# Antibody variants against a GCN5-related N-acetyltransferase

The target is a GCN5-related N-acetyltransferase from Enterobacterales.

Target sequence: MSLNENAPENALIRQATIEDVPRILELHFAGLQETNSCSADSSLDADLYQFAQHYQRDDARFVVAVSRQEIIVGMGAVVSVAADHYEIKRMRVASHCRRQGIAQQILDELLTFATRHHPLWDILLDSSQTQTAAHRLYENNGFVCYGEALIGGDIPSYLFRRPGLSSTAQ

Starting antibody Fv, numbered sequentially along each chain: VH: QVQLVQSGAEVKKPGASVKVSCKASGYTFTHHHINWVRQAPGQGLEWMGNIITAVGMSNYNEKFKNRVTMTRDTSTSTVYMELSSLRSEDTAVYYCARIDNGAFDYWGQGTLVTVSS VL: DIVMTQSPDSLAVSLGERATINCKSSQSLYHYYQRKYVLTWYQQKPGQPPKLLIYWASTRASGVPDRFSGSGSGTDFTLTISSLQAEDVAVYYCQNTASRPLTFGGGTKVEIK

Computed backbone of the complex, before any changes:
């Protein structure tokens, strides 16, 4: 795949390491700044500051998308919650790399992880109501909007659920 | 053992600028945002903004957006707040504070800035 | 901006009696991810920086005497000093840290009657 003149870019999806954290933080805060969603409270970013503790576990997967130039251009994670469902979080693609299928590649890896480990568990996420491209991505991958919430007290967001697979043949 | 130590008191004329430093110790500097709060004599507390020490990005209270700049130096574990175009109503004690769990758990000792003609 | 309104502005309480301070926010302070009301209380004595007392509406910070308690939900919060001591004479502030700007209440001065 060529990267000429806004051509789509294929990326290698791999598990993130501790050495990736500086770039992960850059993507995270740049994305929050674009939507004026940056919290003053560093505890809301504690998972990224304590990366090994939160993501280098059997019940979590954090991946990065790496371009042909070996630059991290996207990320996403899935974590188990209360031993009953998964949550997708920290989904981000660098602004200059969007609309090239990178978010889909990241989501595919996260869904593969979740369904291999607990195929019957639901997968939950939320997305700001203004992120319409992200909403289409999730809907095309089996997520259904089930509600709304104000994130951080004032950011309207949709709540999405991807139902787990049924083990019952009915 | 967490400490935030601020630079000393300053006296300024209207129209000048002031730069207050806040040196952190006893924790991983880049793992906590630093916030700035001021308190005019006999008045309440007013949030001015924060800096994300890991990446150097700042978020300002709109009231101060055009006059305040927050920066940091990771090699010295120090944050700075600069307020320009000073007015007499900017006379206040200026605090730096670390945030954790939605709370300012450690505060600097405060820096009195007096703006007088 | 979330407006934080404290009441009363001042109160005088006899030693050993209960002091109650109210704080009302213009919007809910519930944080979806933390499952907490992100409302913080501070104590400030003259010439000193504020000192953290309560976070997450009801969690006492380390080293804070158990006569201090926080309660409330939604937009209505209360700080209670169950048996006022002389060293509790101070100004008390509530704070929103749920969303920017991180606004404070106007303060409540507590005095010995």
């Amino acid at each position: 795949m060529s990267l000429n003149e806004n051509a789509p870019e294929n990326a290698l999806i791999r598990q993130a390491t501790i050495e990736d954290v500086p770039r992960i933080l850059e993507l995270h805060f740049a994305g929050l700044q674009e939507t004026n969603s940056c919290s003053a409270d560093s505890s809301l970013d504690a998972d990224l500051y304590q990366f090994a503790q939160h993501y280098q576990r059997d019940d979590a997967r954090f991946v990065v998308a790496v371009s042909r130039q070996e630059i991290i251009v996207g990320m996403g994670a899935v974590v188990s919650v209360a031993a009953d469902h998964y949550e997708i979080k920290r989904m981000r693609v660098a602004s200059h790399c969007r609309r090239q299928g990178i978010a889909q590649q990241i989501l595919d890896e996260l869904l593969t992880f979740a369904t291999r480990h607990h195929p019957l568990w639901d997968i939950l996420l939320d997305s700001s109501q203004t992120q319409t491209a992200a909403h289409r991505l999730y809907e095309n991958n089996g997520f259904v909007c089930y509600g709304e919430a104000l994130i951080g007290g004032d950011i309207p967001s949709y709540l999405f659920r991807r139902p787990g697979l049924s083990s019952t043949a009915q | 053992q967490v400490q935030l130590v601020q630079s000393g008191a300053e006296v300024k004329k209207p129209g000048a600028s002031v730069k207050v430093s806040c040196k952190a110790s006893g924790y991983t500097f880049t793992h906590h945002h630093i916030n700035w709060v001021r308190q005019a004599p006999g008045q309440g507390l007013e949030w001015m903004g924060n800096i994300i020490t890991a990446v150097g990005m700042s978020n300002y209270n709109e009231k101060f957006k055009n006059r305040v700049t927050m920066t940091r130096d990771t090699s010295t574990s120090t944050v700075y707040m600069e307020l320009s175009s000073l007015r007499s109503e900017d006379t206040a004690v200026y605090y730096c504070a670390r945030i954790d769990n939605g709370a300012f758990d450690y505060w600097g000792q405060g820096t009195l800035v007096t703006v007088s003609s | 901006d979330i407006v934080m309104t404290q009441s009363p502005d001042s109160l005088a309480v006899s030693l050993g009696e209960r002091a109650t301070i109210n704080c009302k926010s213009s919007q809910s302070l519930y944080h979806y991810y933390q499952r907490k009301y992100v409302l913080t209380w501070y104590q400030q004595k003259p010439g000193q920086p504020p000192k953290l007392l309560i976070y997450w509406a009801s969690t006492r910070a380390s080293g804070v005497p158990d006569r201090f308690s926080g309660s409330g939900s939604g937009t209505d919060f209360t700080l209670t000093i169950s048996s006022l001591q002389a060293e509790d004479v101070a100004v008390y502030y509530c704070q929103n840290t749920a969303s920017r700007p991180l606004t404070f209440g106007g303060g409540t001065k507590v005095e010995i009657k």

None of these antibodies was made or assayed; all structures and effects on binding are computed predictions.

## CDR-H2 and the CDR-L1 tyrosines

Q: With the starting design as the reference, what do VH A54V and VH V55S do together?

A: They are predicted to diminish binding sharply. In the reference, VH A54 rests against target Y49, and VH V55 against target L25, E26 and F29. The variant cannot be placed reliably on the target, so its own contacts are unknown. Serine may be too small and polar for this largely hydrophobic helical patch, or valine may crowd Y49.

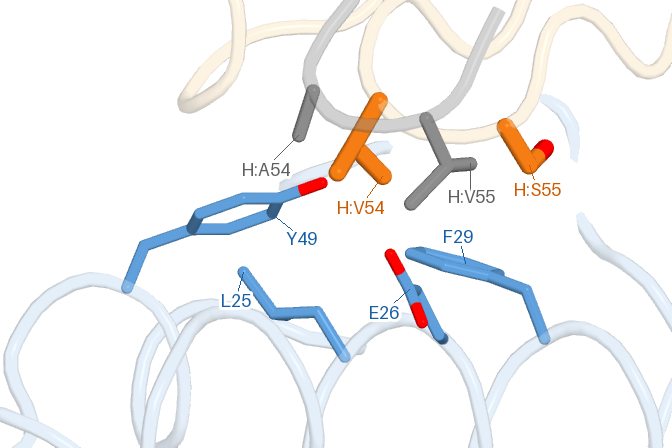
VH A54V and V55S, with old side chains in gray, new ones in orange and target L25, E26, F29 and Y49 in blue. In every panel, a dashed line is a polar contact in that particular model; the text follows the consensus of the predictions, so the two can differ.

Q: How does a variant with VH N59G, VL Y33F and VL S99Q fare?

A: The modelled interface deteriorates greatly, and no dependable binding mode emerges. VL Y33 lies against target D126 and I151 and forms a hydrogen bond with D126. Phenylalanine keeps the ring but lacks the hydroxyl for that bond. This is only one possible cause, since the variant also alters VL S99, which touches target D154, and VH N59, which grazes target C38.

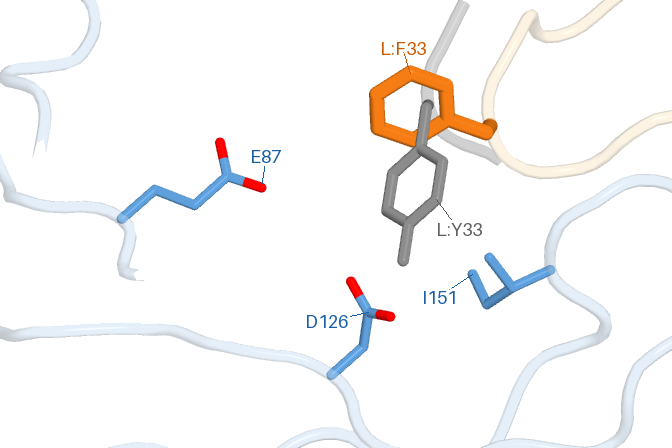
VL Y33F near target E87, D126 and I151.

Q: What follows from VH H31M with VL Y32W?

A: This variant is expected to be a weaker binder. In the reference, VH H31 contacts target Y49 and VL Y32 contacts target I151. Methionine and tryptophan could suit such partners in principle, but the variant's position on the target is uncertain. Perhaps the larger indole fits poorly, or a polar side chain serves better at VH 31.

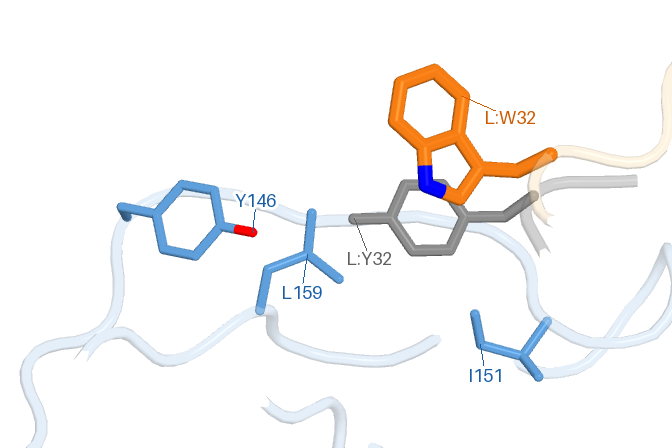
VL Y32W beside target Y146, I151 and L159.

Q: What happens with VH N50T, VL Y33G and VL L102S?

A: The replacements are predicted to diminish binding, and they yield no trustworthy model of the complex. VH N50 and VL L102 both meet target A40 in the reference, so shortening them may leave its methyl group poorly covered. Glycine at VL 33 also removes the ring that meets target I151 and the hydroxyl that bonds to D126.

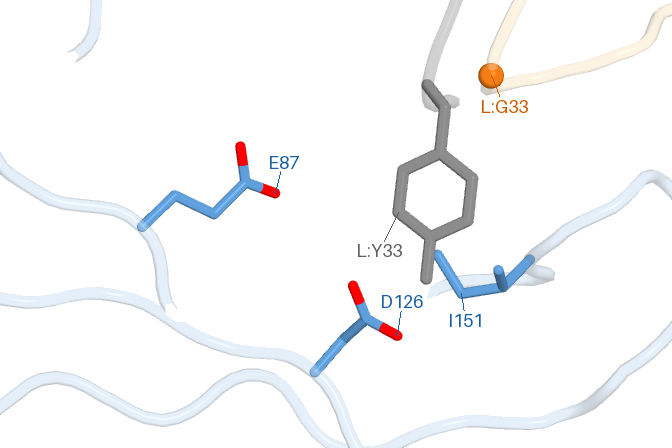
VL Y33G near target E87, D126 and I151.

## Around the target's C38–D41 loop

Q: What is the effect of VH N35F, VH M57Y and VL Y32V?

A: A much weaker binder is expected, with no well-defined placement. The flexible VH M57 lies against target F29 and Q33, where a rigid tyrosine ring may be harder to fit. VH N35 only brushes target A40, but phenylalanine adds considerable bulk there. Valine at VL 32 offers less surface to target I151. Any of these could contribute.

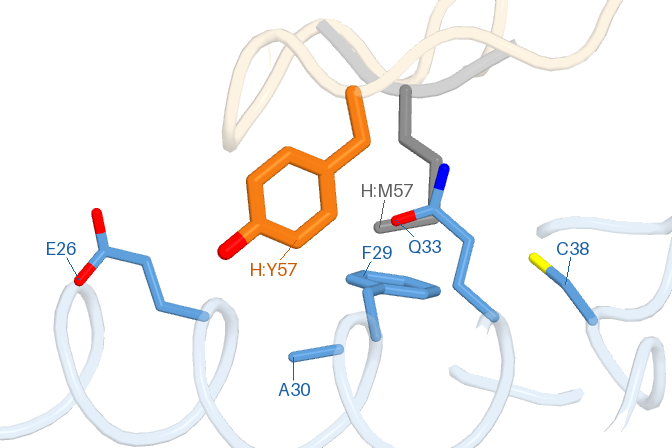
VH M57Y among target E26, F29, A30, Q33 and C38.

Q: How does the interface respond to VH T30V, VH N50K and VH N59S?

A: It deteriorates severely in the model, leaving the new contacts unresolved. VH T30 and VH N59 make only glancing contact with target Y49 and C38, respectively, while VH N50 sits against target A40. Lysine is a plausible source of trouble because it brings length and charge to a small nonpolar partner, though its effect is not isolated.

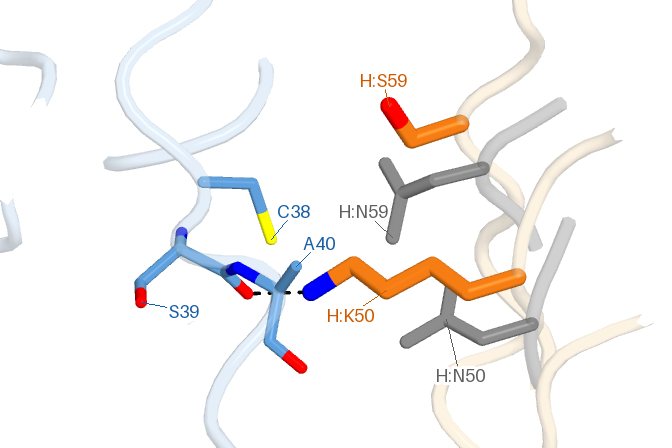
VH N50K and N59S beside target C38, S39 and A40.

Q: What if the neighbouring tyrosines change together, as VL Y32I and VL Y33F?

A: The pair is predicted to diminish binding greatly. Both tyrosines touch target I151 in the reference, and VL Y33 also bonds to target D126. The replacements remain hydrophobic, yet no convincing arrangement with the target is found. Since nothing else changes, this suggests that the site needs ring shape at VL 32, a hydroxyl on at least one of the two, or both.

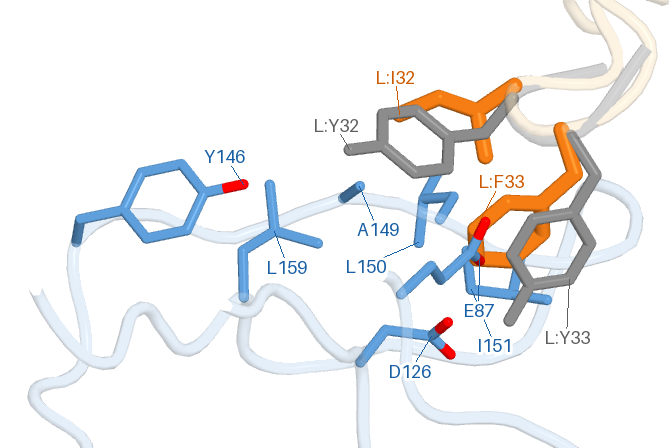
VL Y32I and Y33F with target residues including D126, A149, I151 and L159.

Q: Where do VH D100Q, VH G102L and VL S99L lead?

A: The modelled interface deteriorates markedly, and the variant's orientation is unclear. VH G102 bonds to target D41 through its backbone. Leucine still has a backbone NH, but it may crowd that close approach or reshape CDR-H3. The variant also removes the charge of VH D100, which skims target D41 and S43, and puts a hydrophobic group at VL 99, beside the acidic target D154.

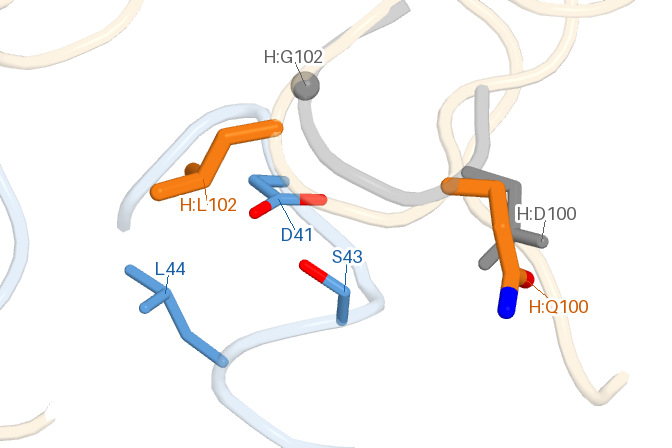
VH G102L and D100Q near target D41, S43 and L44.

## CDR-H1 and the light-chain loops

Q: What comes of VH H31N, VH T53P and VL Q34K?

A: The combination is predicted to boost binding. VH N31 keeps the contact that histidine made with target Y49. VH 53 has no consistent target contact as either threonine or proline. VL Q34 lay against target L44, whereas lysine only grazes S43 and L44. Elsewhere, VL Y32 gains contact with target A149, and VH A54 loses contact with Y49.

These contacts do not clearly explain the gain. Proline may steady CDR-H2, but no single replacement can be credited. All three are carried forward, and this variant becomes the reference.

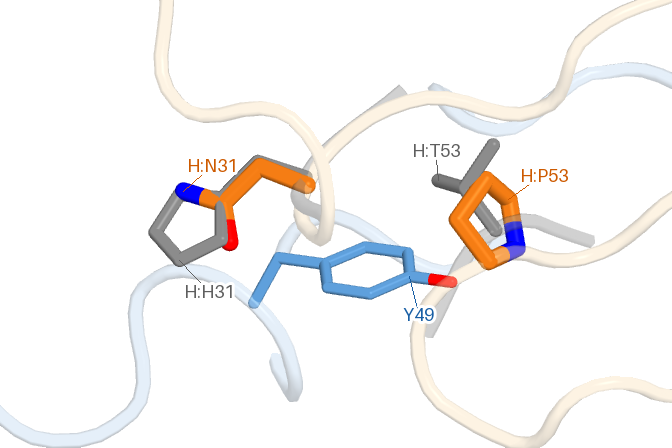
VH H31N and T53P with target Y49.

Q: Against the updated reference, how do VH N31F and VH I52G perform?

A: The variant is expected to be a far weaker binder and has no reliable fit to the target. VH I52 rests against target F29, so glycine removes a hydrophobic partner for that ring and may loosen CDR-H2. At VH 31, phenylalanine could in principle stack with target Y49, but, like methionine earlier, it replaces a polar side chain with a nonpolar one.

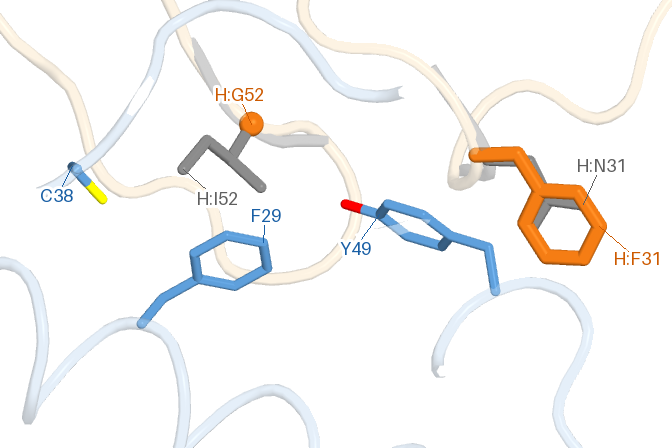
VH N31F and I52G, laid onto the earlier design's pose, with target F29, C38 and Y49.

Q: What does pairing VH D100R with VL Y32S do?

A: The modelled interface deteriorates substantially, and the new contacts cannot be assigned. In this reference, VL Y32 spreads over target A149, I151 and L159, a hydrophobic strand surface that serine is too small to cover. Arginine at VH 100 might seem a good match for nearby target D41, but any benefit is not apparent in this combination.

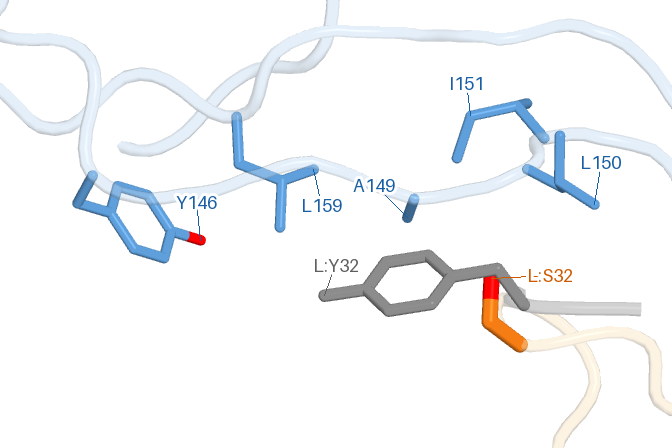
VL Y32S with target Y146, A149, L150, I151 and L159.

Q: What results from VH H32Y and VL R100K?

A: They are predicted to boost binding greatly. VH 32 only brushes target S42, both before and after. VL R100 lay against target C38 and formed hydrogen bonds with N36 and the backbones of N36 and C38. Lysine keeps only the bond to the C38 backbone. Meanwhile, VH H33 gains a hydrogen bond to the backbone of target S39, and its own backbone regains a bond to S42 seen in the starting design.

The replaced residues add no contacts themselves, so the benefit may come from better seating of VH H33 against the target loop. Their separate roles are unknown. Both are kept in the new reference.

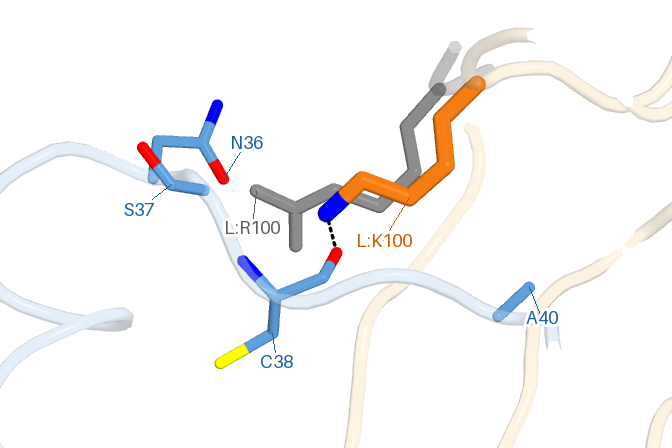
VL R100K beside target N36, S37, C38 and A40.

## The heavy-chain loops over target F29 and A40

Q: How do VH H33E and VH I99V compare with this reference?

A: A much weaker binder is expected, and its placement is unresolved. VH H33 nestles among target F29, A40, S42 and Y49, with hydrogen bonds to Y49, S42 and the backbones of S39 and A40. Glutamate loses the ring and brings negative charge near target D41 and D45, which probably suits the site poorly. Valine also shortens VH I99, which lies against target A40 and D41.

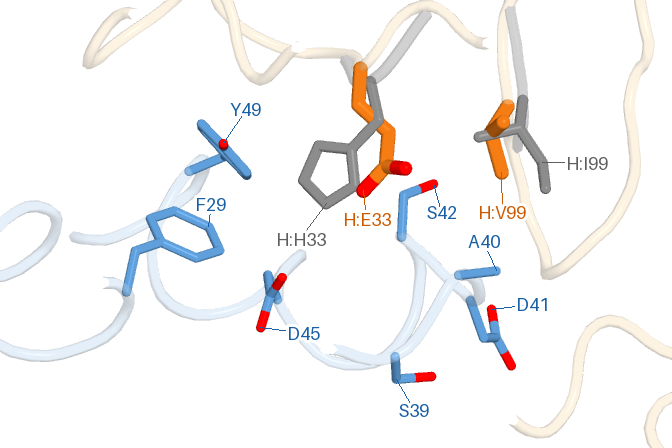
VH H33E and I99V with target residues including F29, A40, D41, S42, D45 and Y49.

Q: What is the outcome of VH I52V, VH I99H and VH N101Y?

A: Together they are predicted to diminish binding steeply, with no credible complex to inspect. Valine may reach target F29 less well than VH I52 does. VH I99 touches target A40 and D41 while its backbone bonds to S42, a fit that a flat, polar histidine may disturb. Tyrosine adds bulk where VH N101 only skims target D41 and S43.

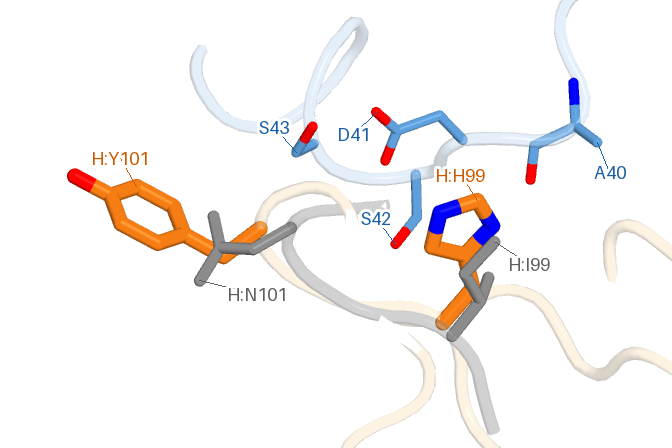
VH I99H and N101Y near target A40, D41, S42 and S43.

Q: What do VH V55F, VL Y33K and VL K100G do?

A: The modelled interface deteriorates heavily, and the variant has no clear position on the target. Phenylalanine may be too large where VH V55 meets target L25, E26 and F29. Lysine at VL 33 could pair with target D126, but it gives up the ring against I151. Glycine at VL 100 removes the amine that bonds to the target C38 backbone. The reference stays unchanged.

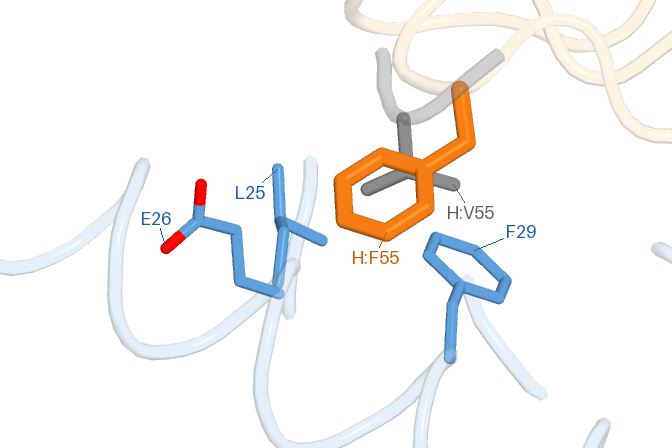
VH V55F beside target L25, E26 and F29.

## The interface as a whole

The best design carries VH H31N, H32Y and T53P with VL Q34K and R100K. It is expected to be a much stronger binder than the starting design, although confidence in its modelled interface is only moderate.

Final sequence: VH: QVQLVQSGAEVKKPGASVKVSCKASGYTFTNYHINWVRQAPGQGLEWMGNIIPAVGMSNYNEKFKNRVTMTRDTSTSTVYMELSSLRSEDTAVYYCARIDNGAFDYWGQGTLVTVSS VL: DIVMTQSPDSLAVSLGERATINCKSSQSLYHYYKRKYVLTWYQQKPGQPPKLLIYWASTRASGVPDRFSGSGSGTDFTLTISSLQAEDVAVYYCQNTASKPLTFGGGTKVEIK

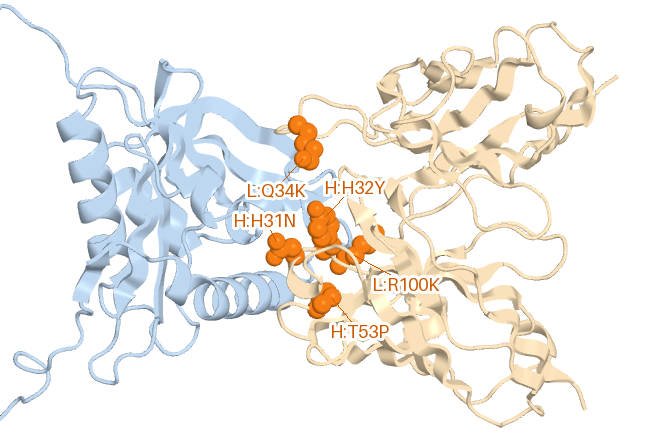
The final complex, with the target in pale blue, the antibody in pale orange and side chains that differ from the start as orange spheres.

Every variant combined replacements, so preferences at single positions remain inferences.

Along target C38–S42, the predictions favor close packing and hydrogen bonds involving the backbone. Histidine at VH 33 is central, supported by isoleucine at VH 99 and glycine at VH 102. Asparagine at VH 50 and leucine at VL 102 cover target A40, while lysine at VL 100 reaches the C38 backbone.

Around target F29, they favor the nonaromatic hydrophobic side chains of VH I52, V55 and M57, with a compact polar residue at VH 31 against target Y49. On the target's strands, they favor tyrosine at both VL 32 and VL 33, covering I151 and offering a hydroxyl to D126.

The predicted gains came from combinations that left this core intact and changed its edges. The predictions argue against shrinking its hydrophobic contacts, replacing either of those tyrosines, adding bulk near target A40 and D41, or placing a charged replacement at VH 33 or VH 50.